# Side-chain preferences of a minibinder against a putative oxidoreductase

## The starting interface

The starting design is a 68-residue minibinder that lies along a strand and an adjacent helix of its target, a putative oxidoreductase from Pseudomonadota. The target sequence may represent a single domain of that protein.

Target: MATSNVVFITGATSGFGEAAAQVFADAGWSLVLSGRRYPRLKALQDRLVARVPVHIIELDVRDSEAVAAAVASLPADFADITTLINNAGLALSPLPAQEVGAGGLEKR

Starting design: LREISMYIKIFGKNTPEERARLRKKALSLILEMNKYMPGEPEIGPPEWSSKYQAVVGHATVYIPDPNN

All structures and outcomes described here are predictions, with no affinity measurements to support them.

The binder's first strand pairs with the target through backbone hydrogen bonds, joining its Tyr7, Lys9 and Phe11 to target Asn86, Leu84 and Thr82, respectively. Alongside, the binder's helix lays Leu29, Glu32, Met33 and Tyr36 against the target helix that carries Ala19, Ala20, Val23 and Phe24. Near the beginning of that helix, target Phe16 is surrounded by binder Ile4, Met6, Asn34, Met37, Ala59 and Val61.

Each design makes one substitution in the baseline, meaning the best design so far, and is compared with it.

## The first strand and the edge of the helix

I4E, in the binder's first strand, scores above the starting design. Isoleucine rests against target Gly15 and Phe16, whereas glutamate hydrogen-bonds to the backbone of both. Backbone NH groups at the beginning of a helix often lack partners, so a carboxylate plausibly suits this spot better than a hydrocarbon. Glu4 enters the baseline.

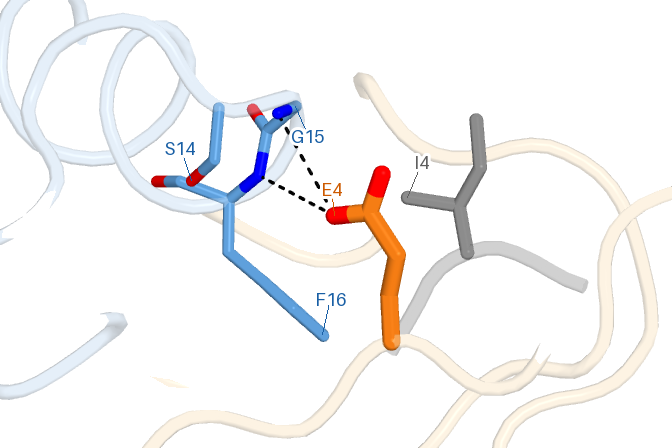
I4E beside target Ser14, Gly15 and Phe16, with the old side chain in gray, the new one in orange and target residues in blue. Each close-up shows one of several predicted models, with close polar atoms joined by dashes; the text goes by what most predictions agree on, which may be fewer bonds.

K9L, farther along the strand, is predicted to be advantageous. Both residues make the backbone hydrogen bond to target Leu84 and pack against it, so the contacts alone do not explain the gain. Leucine may simply be a better neighbor for a nonpolar side chain than charged lysine is. The substitution is carried forward.

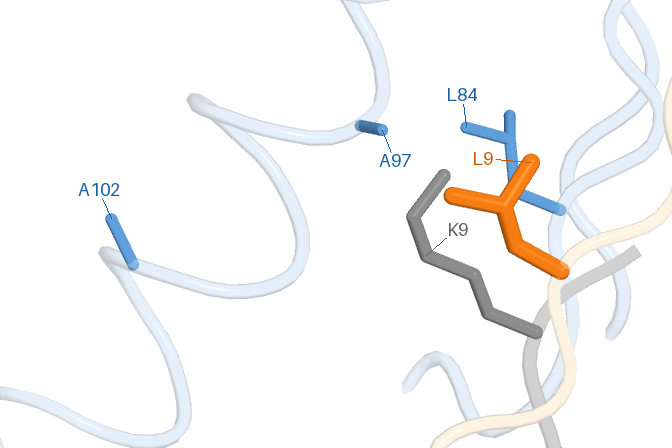
K9L with target Leu84, Ala97 and Ala102.

E32D, in the binder's helix, is predicted to be tolerated, scoring about level with the baseline. Aspartate keeps the negative charge and, although shorter, still reaches target Val23. This contact apparently does not need the extra methylene, but with nothing gained, Glu32 stays.

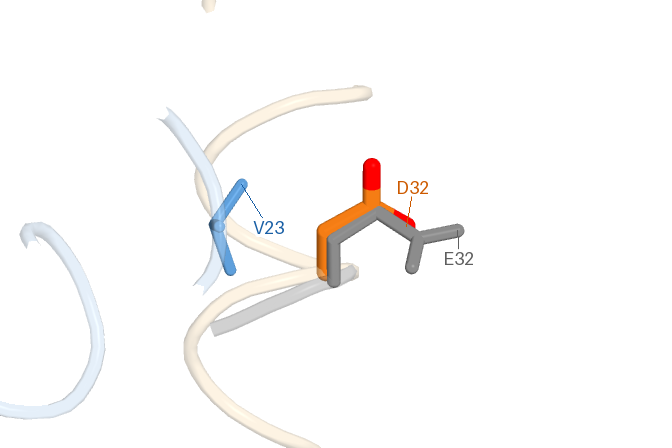
E32D next to target Val23.

## Around target Phe16 and its helix

With M6Y, in the first strand, predicted affinity is lower. Methionine fits among target Phe16, Ile85 and Asn87, and tyrosine gives up Ile85. The binder's helix is affected too: Met33 loses target Ala19, and Tyr36 loses target Ala19 and Gln22. The rigid ring may hold apart surfaces that a flexible chain allows to close. Met6 is retained.

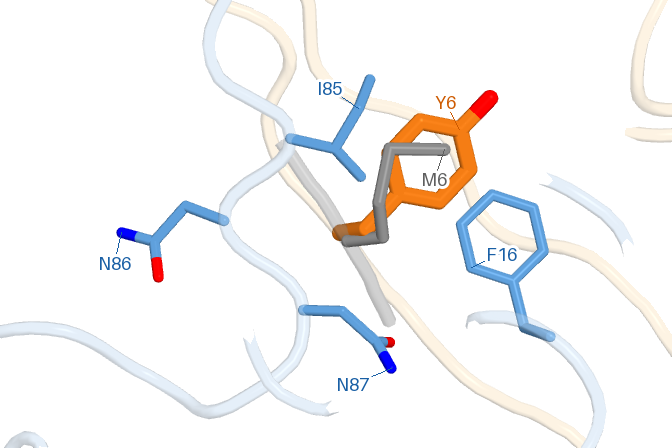
M6Y among target Phe16, Ile85, Asn86 and Asn87.

M37T, in the loop after the binder's helix, is computed to be unfavorable. Methionine covers target Gly15 and Phe16, but threonine reaches only Phe16, and binder Met33 loses its contact with target Ile85. A short, branched side chain probably cannot fill the same space, and the baseline keeps Met37.

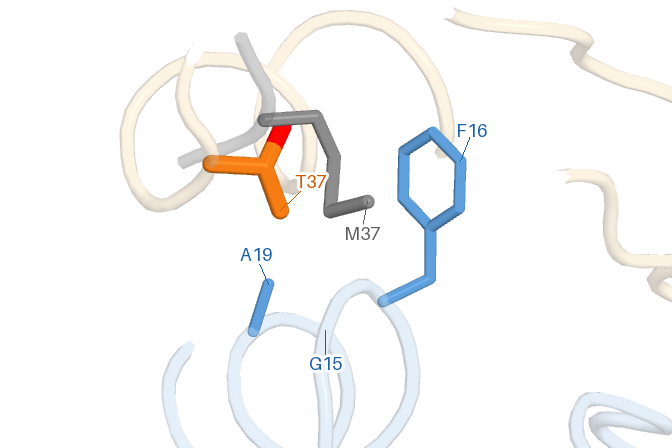
M37T near target Gly15, Phe16 and Ala19.

V61Y, in the binder's fourth strand, scores below the baseline and is set aside. Tyrosine touches target Phe16 as valine does, but binder Ala59 no longer meets that ring, and binder Met33 parts from target Ala19. These losses suggest that the added bulk displaces neighboring contacts.

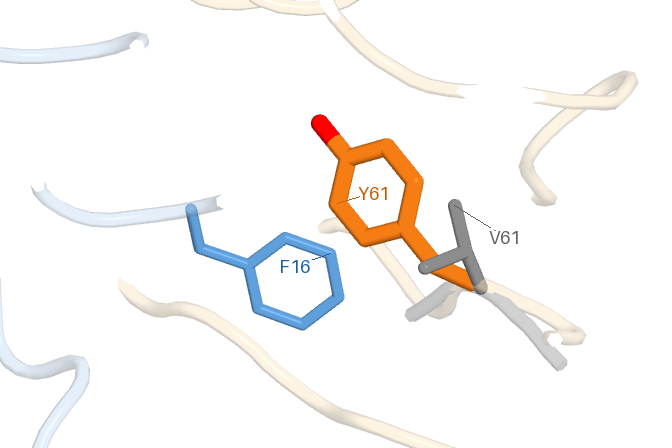
V61Y against target Phe16.

M33E, in the binder's helix, is predicted to be severely damaging. Methionine lies on a nonpolar patch formed by target Ala19, Ala20, Val23 and Ile85, bridging the target's helix and strand. The glutamate design cannot be placed reliably, so its contacts are unknown. The likely problem is the cost of stripping water from a carboxylate among side chains that offer it no polar partner. Met33 remains.

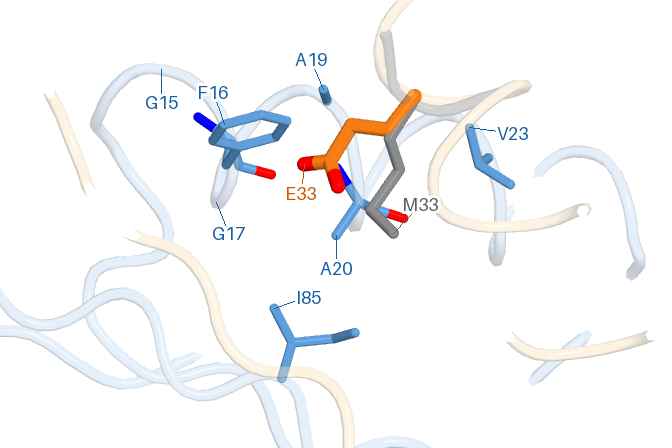
M33E overlaid on the earlier design's pose, with target residues including Ala19, Ala20, Val23 and Ile85.

## The end of the paired strand and the helical face

Predicted binding is weaker with F11S, at the far end of the first strand. Phenylalanine spreads across target Ile81, Thr82, Thr83 and Leu84. Serine loses that packing, although it preserves the backbone pairing with Thr82, adds a hydrogen bond to the same residue's backbone and touches target Leu105. The new interactions appear to be a poor exchange for a broad aromatic surface, and Phe11 is kept.

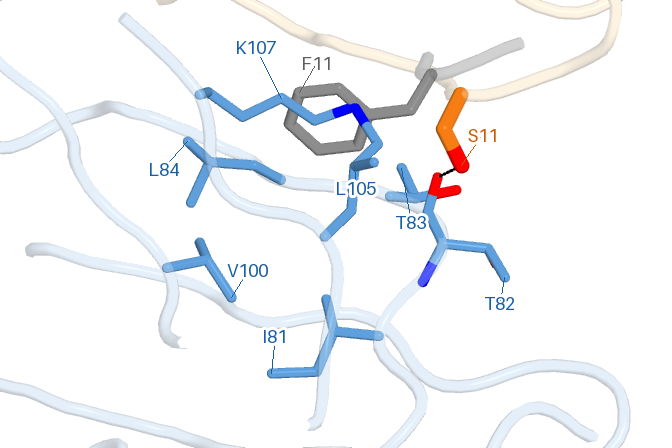
F11S with target Ile81 through Leu84, Val100, Leu105 and Lys107.

M37V, in the loop after the helix, scores below the baseline and is not adopted. Like threonine, valine holds target Phe16 but loses Gly15, and binder Met33 again separates from target Ile85. Valine resembles threonine in shape but has no hydroxyl, so their shared result points to short reach or branching more than to polarity.

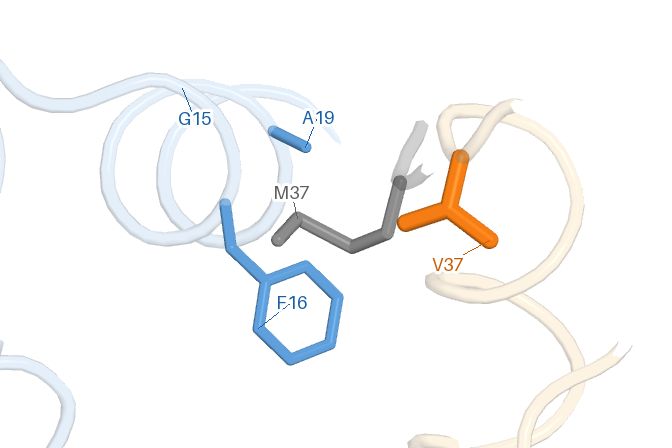
M37V beside target Gly15, Phe16 and Ala19.

For M33K, in the helix, predicted affinity is far lower. No dependable arrangement of the complex emerges to compare with methionine's packing on target Ala19, Ala20, Val23 and Ile85. Lysine is long and flexible like methionine, yet it shares glutamate's fate, which suggests that the patch disfavors charge of either sign. The baseline keeps Met33.

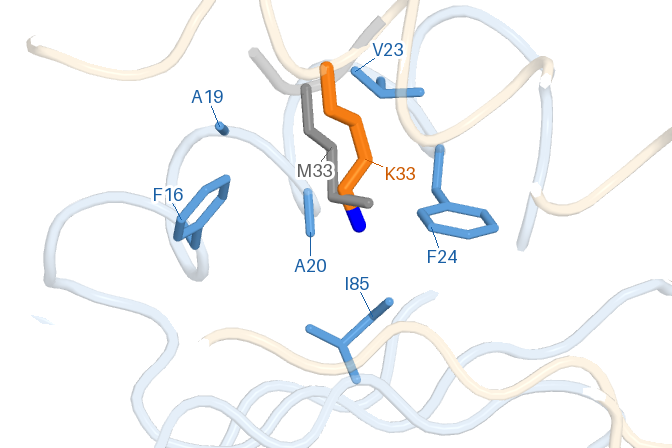
M33K overlaid on the earlier design's pose, with target Phe16, Ala19, Ala20, Val23, Phe24 and Ile85.

V61I, in the fourth strand, is computed to be roughly neutral. Isoleucine maintains valine's contact with target Phe16, without the neighboring losses seen for tyrosine. The site seems to have room for an extra carbon but to gain nothing from it, so Val61 stays.

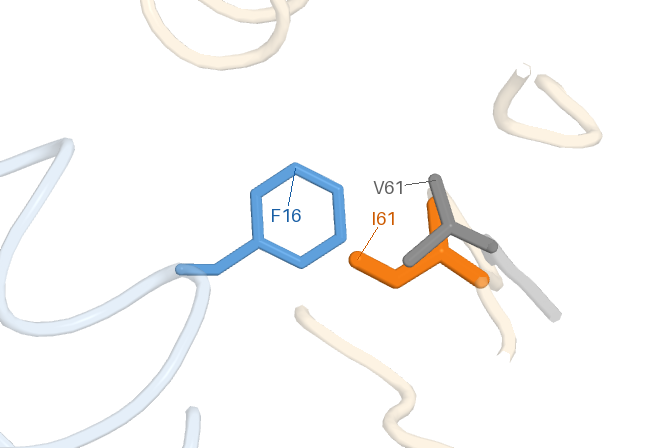
V61I next to target Phe16.

## Along the strand pairing

S5E, in the first strand, is predicted to be damaging. Serine only grazes target Phe16 and Asn87, and glutamate is similarly peripheral to target Asn86. Elsewhere, binder Tyr7 gains target Leu92, binder Met33 trades target Ala19 for Phe16, and binder Ala59 loses Phe16. The interface appears to shift, but these mixed changes give no clear cause for the result. Ser5 is retained.

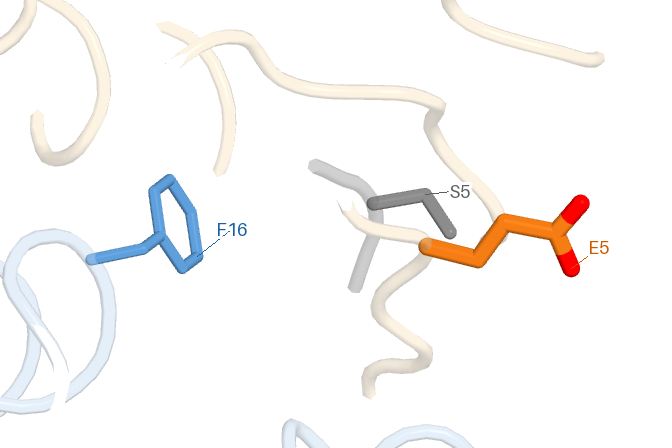
S5E in the vicinity of target Phe16.

Y7Q, two residues along, leaves predicted affinity about the same. The backbone hydrogen bond to target Asn86 persists, and glutamine adds another hydrogen bond to that residue as well as contact with target Pro94. The new bond may only repay the cost of losing similar bonds to water. Tyr7 remains in the baseline.

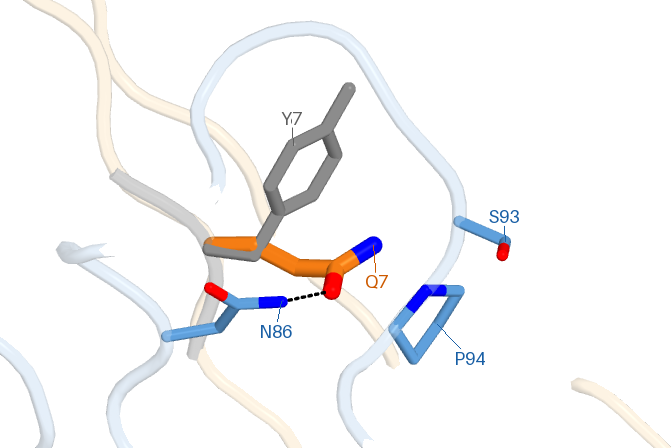
Y7Q with target Asn86, Ser93 and Pro94.

With L9P, in the same strand, predicted binding is far weaker. Leucine both packs against target Leu84 and pairs with its backbone, whereas the proline design yields no trustworthy model of the complex. Proline lacks an amide hydrogen and restricts the backbone to angles that fit poorly within a sheet, so it probably disrupts the pairing itself. Leu9 is kept.

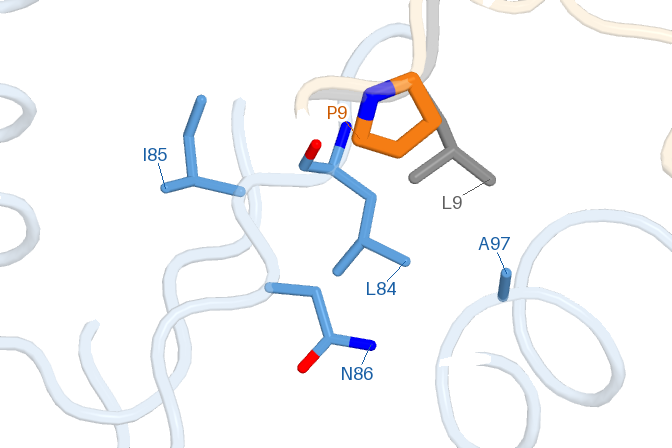
L9P overlaid on the earlier design's pose, with target Leu84, Ile85, Asn86 and Ala97.

## The target surface from Gly15 to Val23

M37F, in the binder's loop, scores below the baseline and is set aside. Phenylalanine preserves methionine's contacts with target Gly15 and Phe16, but binder Met33 exchanges target Ile85 for Phe16, and binder Ala59 loses Phe16. Reach alone therefore seems insufficient. Threonine, valine and phenylalanine all cost Met33 the same contact, suggesting that a slender, unbranched chain at position 37 best accommodates its neighbors.

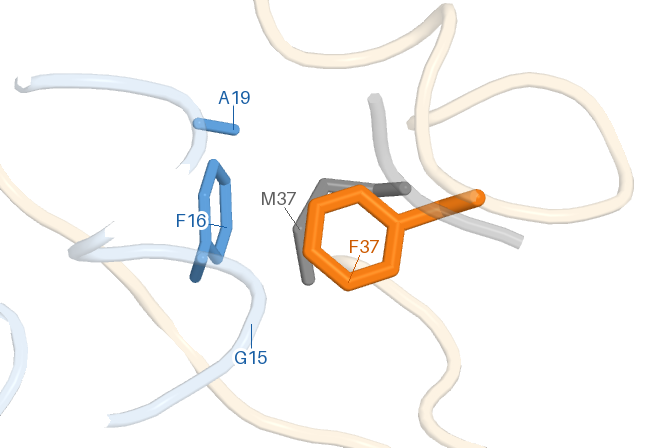
M37F near target Gly15, Phe16 and Ala19.

N34L, in the binder's helix, is computed to be favorable. Asparagine and leucine both lie against target Phe16, so any explanation must come from the character of the contact. Leucine offers the ring a nonpolar surface of similar size to the amide, and it is also more readily accommodated in a helix. Either property could contribute. Leu34 joins Glu4 and Leu9 in the baseline.

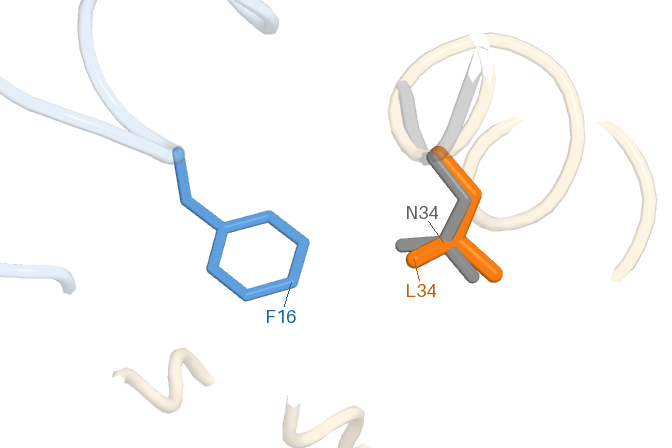
N34L against target Phe16.

E4I, which restores the original residue in the first strand, gives lower predicted affinity. In the current baseline, glutamate only brushes target Gly15 and Phe16, while isoleucine packs against Phe16. Binder Phe11 also gains target Gln98, and binder Tyr52 moves from target Pro94 to Leu95. These contacts do not account for the decline. The preference for glutamate agrees with I4E, but it may reflect attraction to the partial positive charge at the start of the target helix more than fixed hydrogen bonds. Glu4 stays.

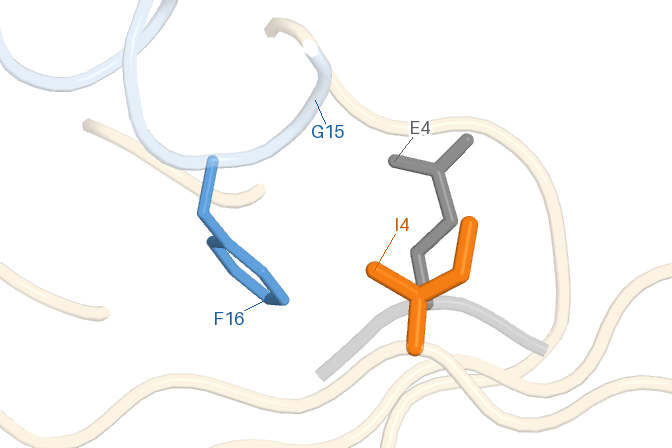
E4I beside target Gly15 and Phe16.

E32Y, in the binder's helix, scores below the baseline. Tyrosine meets target Val23 just as glutamate does, while binder Tyr52 loses its contact with target Pro94. The local packing offers no explanation. Since aspartate is tolerated, the position may prefer an acidic or less bulky side chain, and Glu32 is retained.

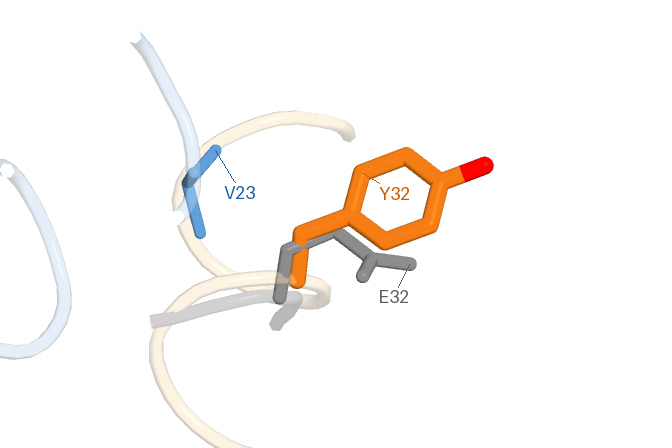
E32Y next to target Val23.

## The interface as a whole

The best design overall combines I4E, K9L and N34L. It scores far above the starting design, and its interface is predicted with confidence.

Final design: LREESMYILIFGKNTPEERARLRKKALSLILEMLKYMPGEPEIGPPEWSSKYQAVVGHATVYIPDPNN

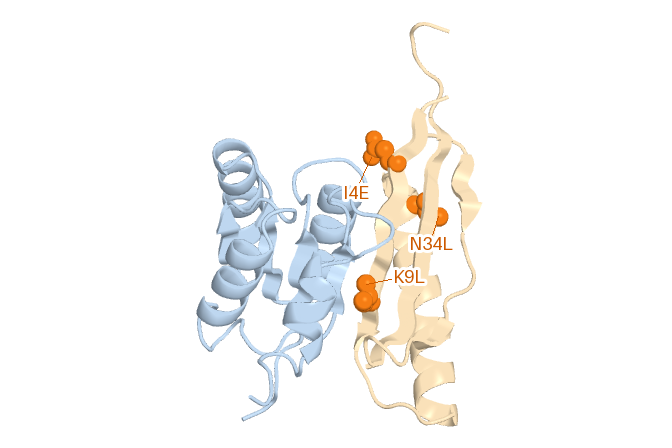
The whole final complex, with the target in pale blue, the binder in pale orange and the side chains that differ from the start as orange spheres.

The predictions favor a binder that joins regular strand pairing to closely fitted nonpolar packing. Binder positions 7, 9 and 11 supply the backbone bonds to target Asn86, Leu84 and Thr82. Position 7 accepts tyrosine or glutamine, position 9 prefers leucine to lysine, and position 11 benefits from a broad hydrophobic side chain such as phenylalanine. On the binder's helix, Met33 appears central, covering the nonpolar patch between the target's helix and strand.

Around target Phe16, the favored binder residues are flexible methionines at 6 and 37, leucine at 34, and valine or isoleucine at 61. Acidic side chains suit the margins, at position 4 near the start of the target helix and at position 32 beside target Val23.

The predictions argue most strongly against charge at binder position 33 and proline at 9. They also disfavor the aromatic replacements tried at 6, 32, 37 and 61, short branched residues at 37, serine at 11 and glutamate at 5.